Target, competence protein ComFB from Desulfovibrionaceae: MSDKQHRYRIGTADFSAIRNRNETRVLRMMEKVMSEPPGYQPDELSLHDIYALALNALPPRYTQTGTIVLRDPVKDEEILAAVRNAFAVVVQNPKY

Starting binder, an antibody Fv: VH: EVQLVESGGGLVQPGGSLRLSCAASGFDFSSISMSWVRQAPGKGLEWVSLIHHDGGQTYYADSVKGRFTISRDNSKNTLYLQMNSLRAEDTAVYYCARSGDRGNGSVRMVWGQGTLVTVSS VL: DIQMTQSPSSLSASVGDRVTITCQASQDLFLLRNWYQQKPGKAPKLLIYDGKKLQTGVPSRFSGSGSGTDFTFTISSLQPEDIATYYCQQIYLFAWTFGQGTKVEIK

This is the structural model for those sequences.
Amino acid sequence: MSDKQHRYRIGTADFSAIRNRNETRVLRMMEKVMSEPPGYQPDELSLHDIYALALNALPPRYTQTGTIVLRDPVKDEEILAAVRNAFAVVVQNPKY
Amino acid sequence: EVQLVESGGGLVQPGGSLRLSCAASGFDFSSISMSWVRQAPGKGLEWVSLIHHDGGQTYYADSVKGRFTISRDNSKNTLYLQMNSLRAEDTAVYYCARSGDRGNGSVRMVWGQGTLVTVSS
Amino acid sequence: DIQMTQSPSSLSASVGDRVTITCQASQDLFLLRNWYQQKPGKAPKLLIYDGKKLQTGVPSRFSGSGSGTDFTFTISSLQPEDIATYYCQQIYLFAWTFGQGTKVEIK
């Protein structure tokens, strides 16, 4: 038996595949905003801050692979709004 | 308490230059972004420029780009605006503004009292 | 450029009246919205931030609402000290955009 230890386990139950479905949608919208004029390119720390701020502003959509989420997906417009607001906050004050 | 005091305004001819200063106190100036906002007599507010805490990034409104330069001296807690090639439409009260903290994902500004710049021949 | 259209440009109301000011952005960018009060000869004072949050020390008669391109600022019961010009603002990246202002007077 392989000796694996994950912080995301209870016994043999693995929770690492339970993700907030908004994560990749936020990343895509961040790329969209970065492609808009004037082409703002944040450093890595700023990108992490923007990602976290946007996710924290959104209602969560946790799901596991192969199951149906009981709540409707967050609308694309709401994802983009959260991302644009996170960019404004971080661009205005990049130091935390 | 936070205080922002602008100075250096006055009367200048078109094509002339002027340097504004903003003395800051009551907060950690070196940790926060600063901006300039102007208001023409009897008109609304117009954002002019923003500078990051370390001076590493600067941004300008299109109306002033190439003519105005924002800078800061963190050792003196002072924000500057160098205004060159001045035009009549640059006539305004110029406000220094501090960007608010970002603790709760918000941008809340604190404003100075303003200094009047008049560009007239 | 993003444009902000504020309406009305001026209004006159009686003490105790409900006052409503609207601000419309030229594009639906879902941005943060602030509201400012400016009295003659004074710097602007922040009243509402992030669309609806009340700045510390601001009376509860002031409120903000709205989303998308349309935002509303309300004084639920106008007081004599509320005579001022009010501005909406939005923030996109590093840029600040202001409405043209609404002058509020007492009849």

The site spans a helical surface carrying Arg84, Asn85, Val89 and Gln92, the tail from Asn93 to Tyr96, the nearby Asp49, and a patch around Pro38. Binder residues take the prefix H: (heavy chain) or L: (light chain) and are numbered sequentially along each chain; unprefixed residues are the target's. All structures and binding changes here are computed, not measured in a laboratory.

## Trial 1: H:53, H:101, L:29

The binder is altered by H:histidine 53 to isoleucine, H:aspartate 101 to threonine and L:leucine 29 to glutamate. The original residues rest against Lys95, graze Asn93 and lie on Arg84, respectively. The predicted grip is greatly loosened. No reliable pose emerges to show which mutation is responsible.

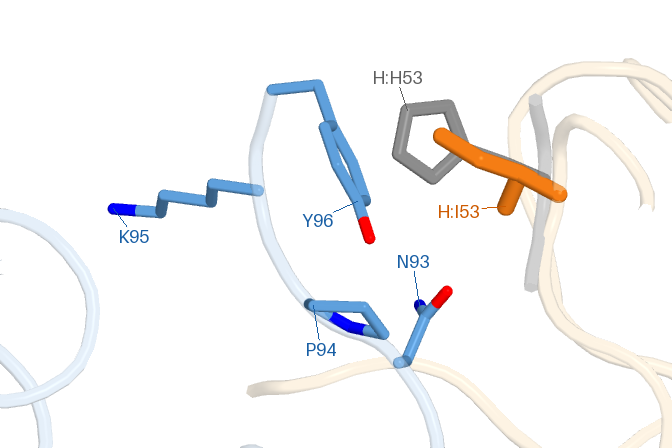
H:histidine 53 to isoleucine near Pro94 and Lys95, with the old side chain gray, the new one orange and target residues blue. These views use one predicted model apiece and draw its polar contacts as dashes; the text follows the consensus of the predictions, so the two can differ.

## Trial 2: H:101

H:Asp101 only brushes Asn93. Introduced into the running best, H:aspartate 101 to asparagine produces no net change in predicted binding. The amide finds no lasting partner, suggesting that the charge here matters little. The starting design is kept.

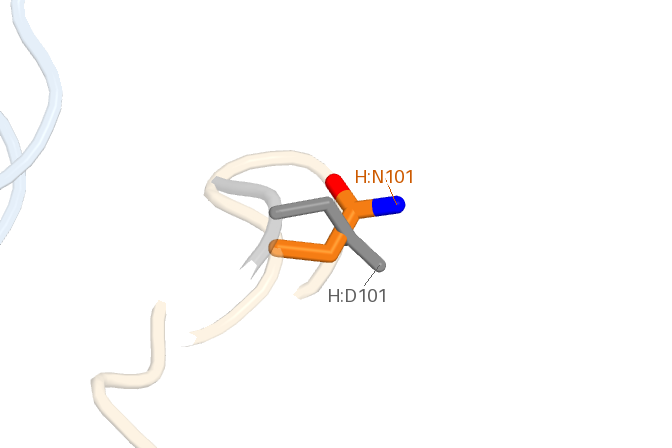
H:aspartate 101 to asparagine, with no target residue near enough to draw.

## Trial 3: H:106, L:93, L:94

The mutations are H:serine 106 to proline, L:leucine 93 to tyrosine and L:phenylalanine 94 to glutamine. The serine skims Val89. Both light-chain residues touch Pro38 and hydrogen-bond to Gln92 through their backbones, and the leucine also meets Tyr40 and Phe87. The complex is likely far looser than with the running best. Its pose is uncertain, and any of the three could be the cause.

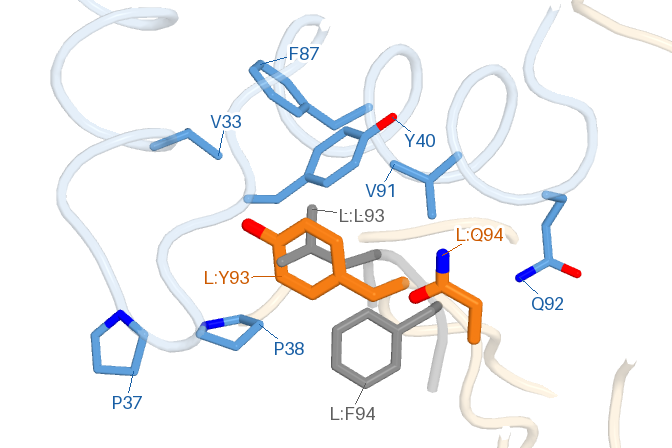
L:leucine 93 to tyrosine and L:phenylalanine 94 to glutamine near Pro38, Phe87 and Gln92.

## Trial 4: H:31, H:99, H:107

The binder is altered by H:serine 31 to asparagine, H:serine 99 to asparagine and H:valine 107 to phenylalanine. H:Ser31 touches Lys95, H:Ser99 hardly reaches Gln92 and Asn93, and H:Val107 sits on Val89 and Gln92. The predicted grip is tightened, and all three are carried forward.

H:Asn31 hydrogen-bonds to Lys95, H:Asn99 bonds to both the backbone and side chain of Gln92, and H:Phe107 covers Ala88 and Val89. The amides plausibly reach partners that serine cannot, while the ring suits a nonpolar helix face, though their contributions cannot be separated.

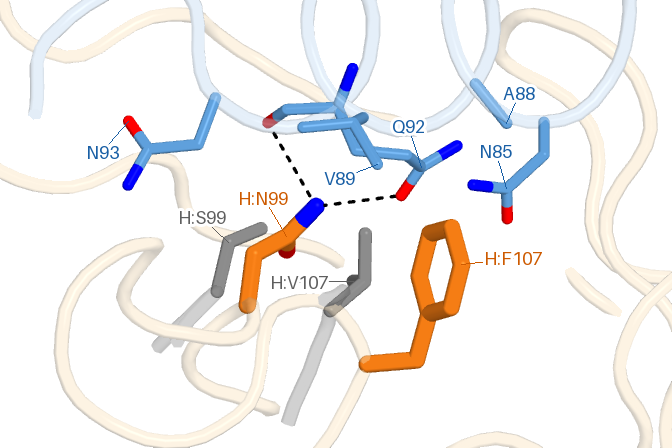
H:valine 107 to phenylalanine and H:serine 99 to asparagine beside Ala88, Val89 and Gln92.

## Trial 5: H:102, L:29, L:91

This trial combines H:arginine 102 to aspartate, L:leucine 29 to phenylalanine and L:isoleucine 91 to tryptophan. The arginine forms a salt bridge with Asp49, lies along Val89, Val90 and Tyr96, and bonds to the backbone of Asn93 and Pro94. The leucine touches Arg84 and the isoleucine Gln92. Together the mutations produce a loss in predicted binding.

H:Asp102 holds no stable contact, L:Phe29 stays on Arg84, and L:Trp91 only grazes Ala88 and Gln92. Replacing a long cation with a short anion near Asp49 is the likeliest cause, although it is not tested alone.

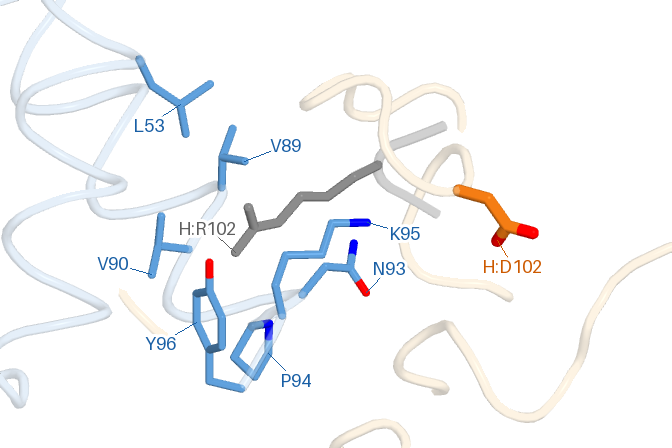
H:arginine 102 to aspartate among Val89, Val90, Asn93 and Tyr96.

## Trial 6: H:107, L:30, L:93

The mutations are H:phenylalanine 107 to asparagine, L:phenylalanine 30 to histidine and L:leucine 93 to tryptophan. The outgoing residues cover Ala88 and Val89, Glu77 and Ala81, and the Pro38 patch, respectively. The complex is likely no different in strength, and the running best stands.

H:Asn107 hydrogen-bonds to Asn85 and the Val89 backbone, L:His30 meets Glu77 and Leu80, and L:Trp93 extends to Val33 and Val91. Polar bonds may compensate for the lost ring, but the added contacts bring no overall gain.

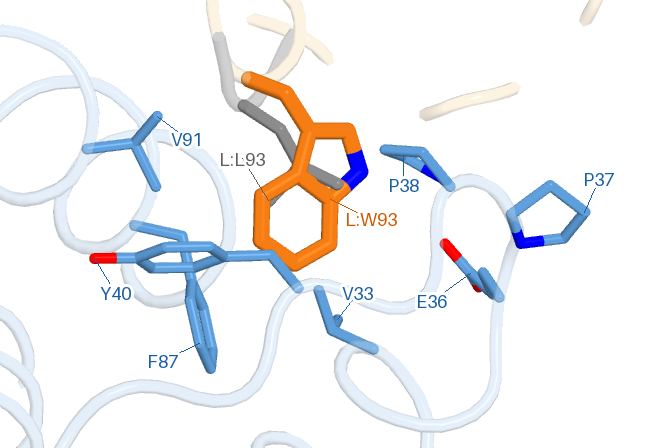
L:leucine 93 to tryptophan near Val33, Pro38, Tyr40 and Phe87.

## Trial 7: H:32, H:99, L:92

The binder is altered by H:isoleucine 32 to leucine, H:asparagine 99 to proline and L:tyrosine 92 to phenylalanine. The isoleucine brushes Asn93, while the asparagine hydrogen-bonds to Gln92 and the tyrosine to Glu36. The modelled grip is loosened.

H:Leu32 remains marginal, H:Pro99 merely leans on Gln92, and L:Phe92 lies against Arg84. Neither of the last two side chains can hydrogen-bond, which may account for the loss.

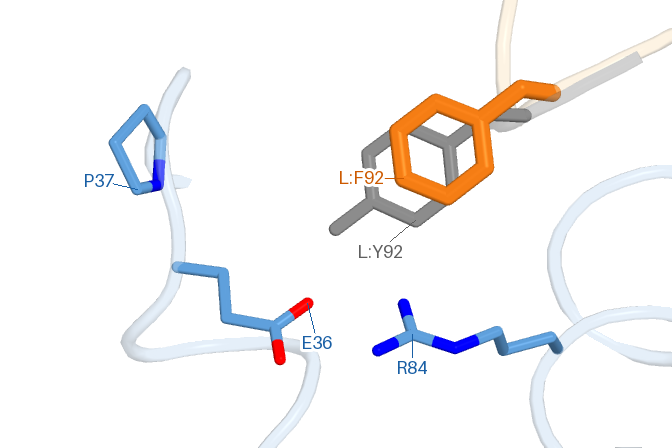
L:tyrosine 92 to phenylalanine near Glu36, Pro37 and Arg84.

## Trial 8: H:53

H:His53 rests against Lys95. Introduced into the running best, H:histidine 53 to glutamate leaves predicted binding about the same and is not retained. The glutamate also lies against Lys95 but forms no salt bridge, so opposite charges in proximity appear insufficient here.

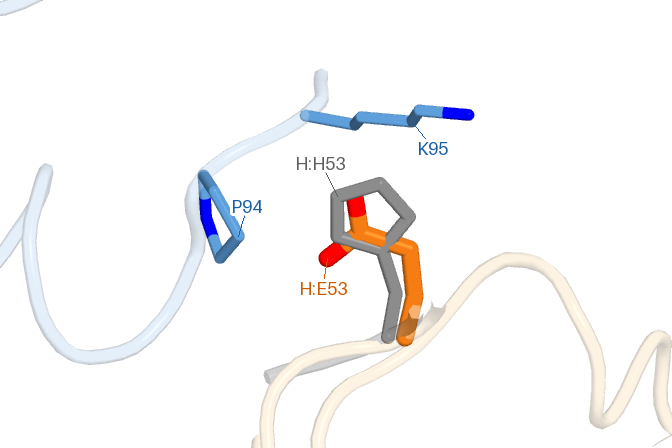
H:histidine 53 to glutamate beside Pro94 and Lys95.

## Trial 9: H:59

H:Tyr59 makes only glancing contact with Tyr40 and Val91. The complex bearing H:tyrosine 59 to arginine is likely much looser than with the running best. No dependable pose is found. A charge may be unwelcome beside these largely nonpolar residues, but the original contacts do not explain so large an effect.

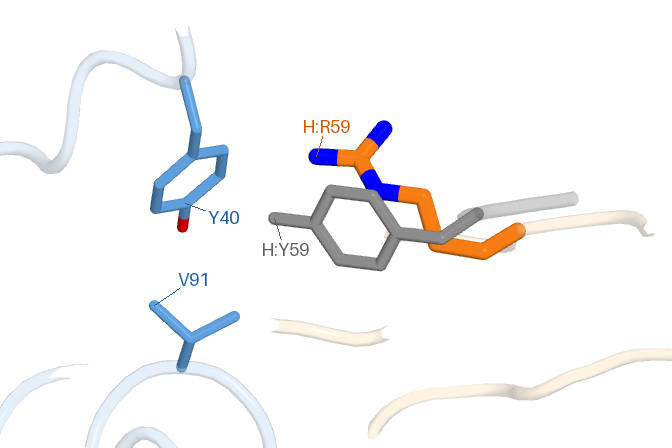
H:tyrosine 59 to arginine near Tyr40 and Val91.

## Trial 10: H:31, H:33, L:30

The binder is altered by H:asparagine 31 to tyrosine, H:serine 33 to tyrosine and L:phenylalanine 30 to lysine. The asparagine bonds to Lys95, the serine bonds to the Gln92 backbone, and the phenylalanine covers Glu77 and Ala81. The predicted grip is sharply loosened, and no pose can be trusted. One possibility is that tyrosine is too bulky for the serine's place against the target backbone.

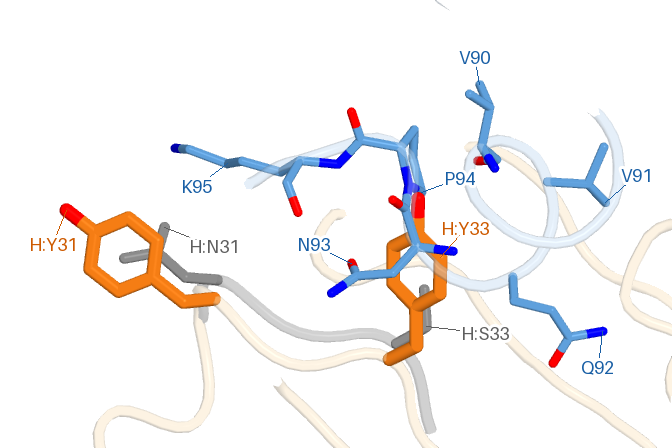
H:serine 33 to tyrosine and H:asparagine 31 to tyrosine, overlaid on the earlier pose near Gln92, Asn93 and Lys95.

## Trial 11: L:94

L:Phe94 touches Pro38 and Val91, and its backbone bonds to Gln92. Introducing L:phenylalanine 94 to valine produces no net change in computed binding, so phenylalanine stays. Valine gives up Pro38 but keeps the other two contacts, suggesting that the ring is dispensable.

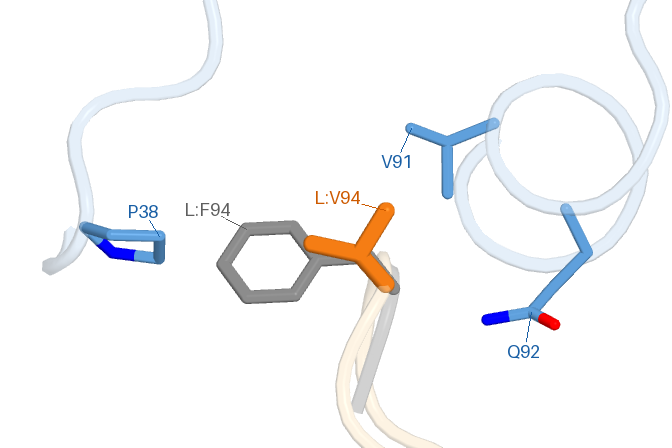
L:phenylalanine 94 to valine near Pro38, Val91 and Gln92.

## Trial 12: H:31, H:33, L:91

The mutations are H:asparagine 31 to arginine, H:serine 33 to alanine and L:isoleucine 91 to glycine. The original residues bond to Lys95, bond to the Gln92 backbone and press on Gln92, respectively. The complex is likely far looser than with the running best. Without a credible pose the cause stays open: arginine may repel Lys95, while the other two mutations strip away groups that hold Gln92.

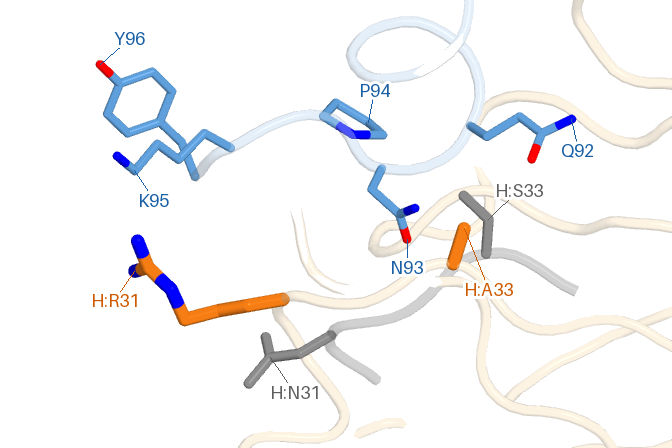
H:serine 33 to alanine and H:asparagine 31 to arginine near Gln92, Asn93 and Lys95.

## Trial 13: H:52, L:93, L:96

The binder is altered by H:histidine 52 to glutamine, L:leucine 93 to threonine and L:tryptophan 96 to threonine. The histidine bonds to the Val91 backbone and touches Pro94. The leucine lies on the Pro38 patch, and both it and the tryptophan hydrogen-bond to Gln92. The expected grip is greatly loosened, with no settled pose. Several contacts around Gln92 are disturbed at once, which may be more than the interface tolerates.

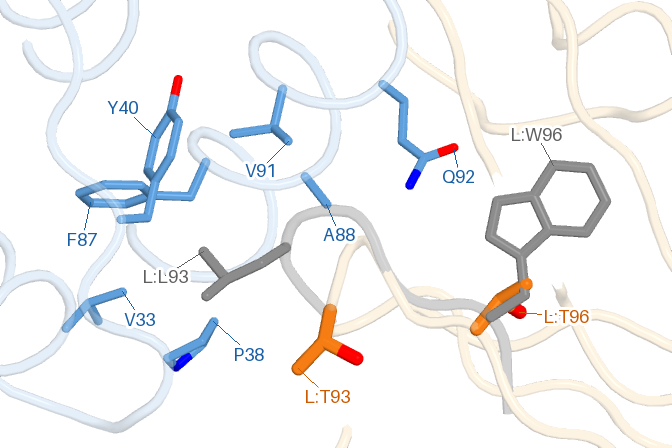
L:leucine 93 to threonine and L:tryptophan 96 to threonine, overlaid on the earlier pose near Pro38, Phe87 and Gln92.

## Trial 14: L:93

L:Leu93 contacts Pro38, Tyr40 and Phe87, and its backbone bonds to Gln92. Introduced alone into the running best, L:leucine 93 to threonine produces a large gain in predicted binding and is carried forward.

The threonine itself hardly touches Gln92, but the pose shifts. H:Ile32 now meets Asn93, and H:His53 lies on Pro94 and bonds to its backbone. H:Leu50 leaves Gln92, and hydrogen bonds from H:His52 and H:Gly100 are lost. The smaller residue may let the heavy chain settle better on the tail, though the contacts alone do not explain the size of the gain. The loss in trial 13 therefore probably involves one or both of the other mutations.

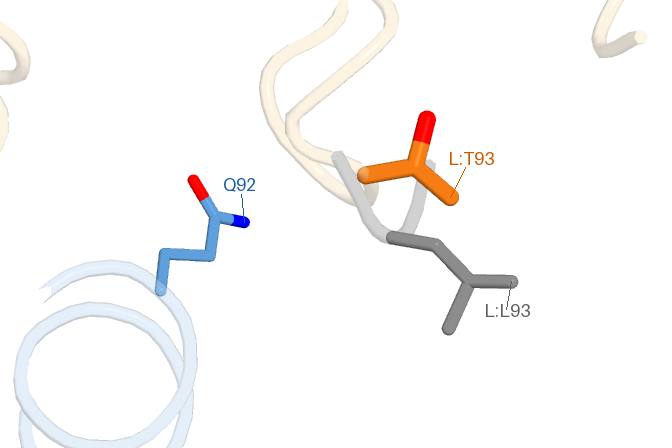
L:leucine 93 to threonine near Gln92, with the two binders superimposed.

## Trial 15: H:33, H:99, L:92

The mutations are H:serine 33 to threonine, H:asparagine 99 to glycine and L:tyrosine 92 to phenylalanine. The serine and asparagine each hydrogen-bond to Gln92 and Asn93, and the tyrosine's backbone bonds to Gln92. The complex is likely looser than with the running best.

H:Thr33 keeps two of the serine's three bonds, L:Phe92 keeps its backbone bond and touches Pro38, and H:Gly99 has no lasting contact. H:Ile32 and H:His53 also lose contacts with the tail. Removal of the H:Asn99 amide is a plausible cause, as in trial 7, but both trials also include L:Phe92.

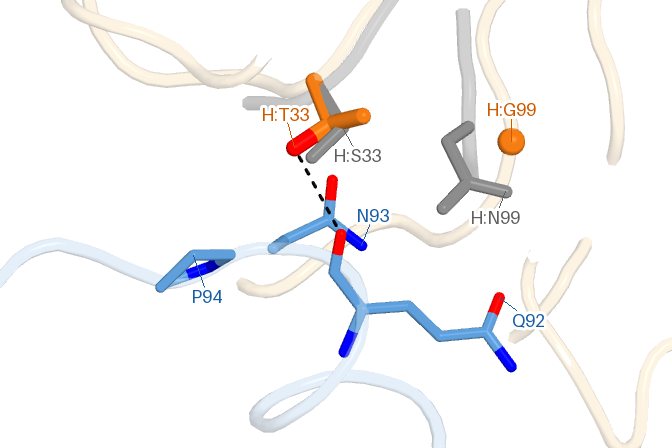
H:serine 33 to threonine and H:asparagine 99 to glycine beside Gln92, Asn93 and Pro94.

## Trial 16: H:106

The binder is altered by H:serine 106 to leucine, at a position that just skims Val89. The predicted grip is greatly loosened, and no reliable pose remains. That slight contact explains little. Since proline here also accompanies a large loss in trial 3, the loop may need a small polar residue to keep its shape.

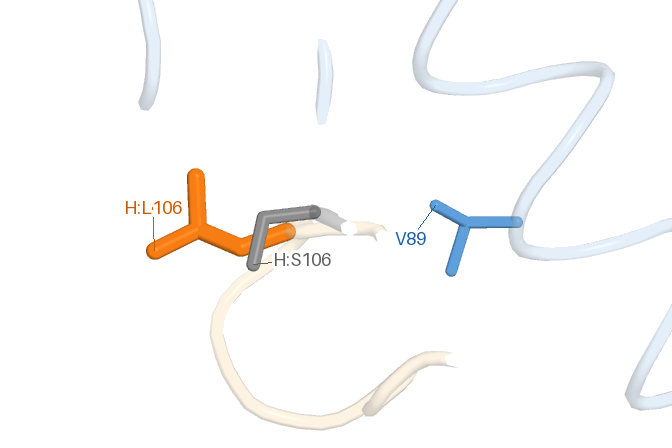
H:serine 106 to leucine next to Val89.

## Trial 17: H:107

H:Phe107 covers Ala88, Val89 and Gln92. Introduced into the running best, H:phenylalanine 107 to aspartate produces a large loss in predicted binding, with no convincing pose. Valine and, in trial 6, the neutral asparagine are accommodated here, so the likely problem is burying a charge against a nonpolar surface.

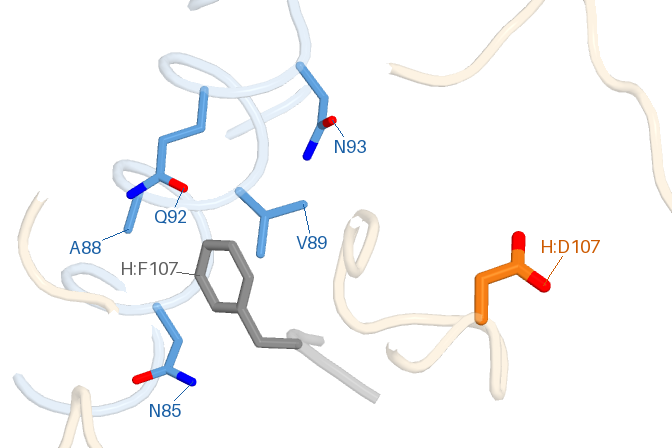
H:phenylalanine 107 to aspartate, overlaid on the earlier pose near Ala88, Val89 and Gln92.

## What the target wants

The best design overall comes from trial 14. It carries H:serine 31 to asparagine, H:serine 99 to asparagine, H:valine 107 to phenylalanine and L:leucine 93 to threonine. It is predicted to bind far better than the starting design, with moderate confidence in the modelled interface.

Final binder: VH: EVQLVESGGGLVQPGGSLRLSCAASGFDFSNISMSWVRQAPGKGLEWVSLIHHDGGQTYYADSVKGRFTISRDNSKNTLYLQMNSLRAEDTAVYYCARNGDRGNGSFRMVWGQGTLVTVSS VL: DIQMTQSPSSLSASVGDRVTITCQASQDLFLLRNWYQQKPGKAPKLLIYDGKKLQTGVPSRFSGSGSGTDFTFTISSLQPEDIATYYCQQIYTFAWTFGQGTKVEIK

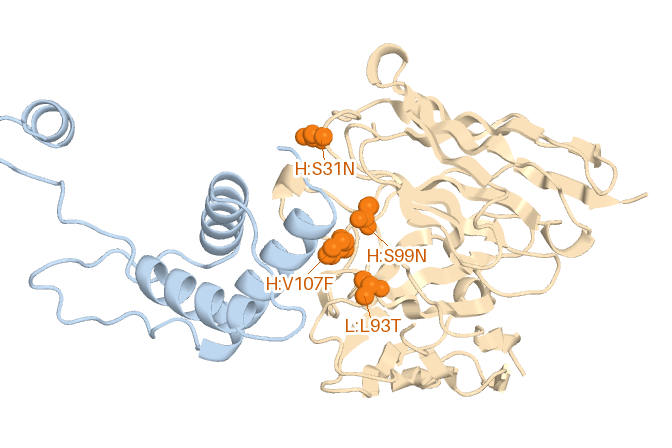
The whole final complex, with the target pale blue, the binder pale orange and side chains that differ from the start as orange spheres.

The predictions favor a hydrogen-bond network centered on Gln92 and Asn93, supplied by compact polar side chains at H:33 and H:99 and the backbones of L:91 and L:92. Histidines at H:52 and H:53 lie against Pro94, and a long, positive arginine at H:102 reaches Asp49. An uncharged residue at H:107, here phenylalanine, covers Ala88 and Val89, while L:Phe30, L:Leu32 and L:Asp50 engage Arg84 and Asn85. At L:93, the small threonine is favored over leucine despite touching less of the target.

The clearest mutations to avoid, each tested alone, are arginine at H:59, leucine at H:106 and aspartate at H:107. Combined mutations also argue, less directly, against reversing the charge at H:102, removing the side-chain hydrogen bonds at H:33 or H:99, and replacing H:His52 and L:Trp96 together.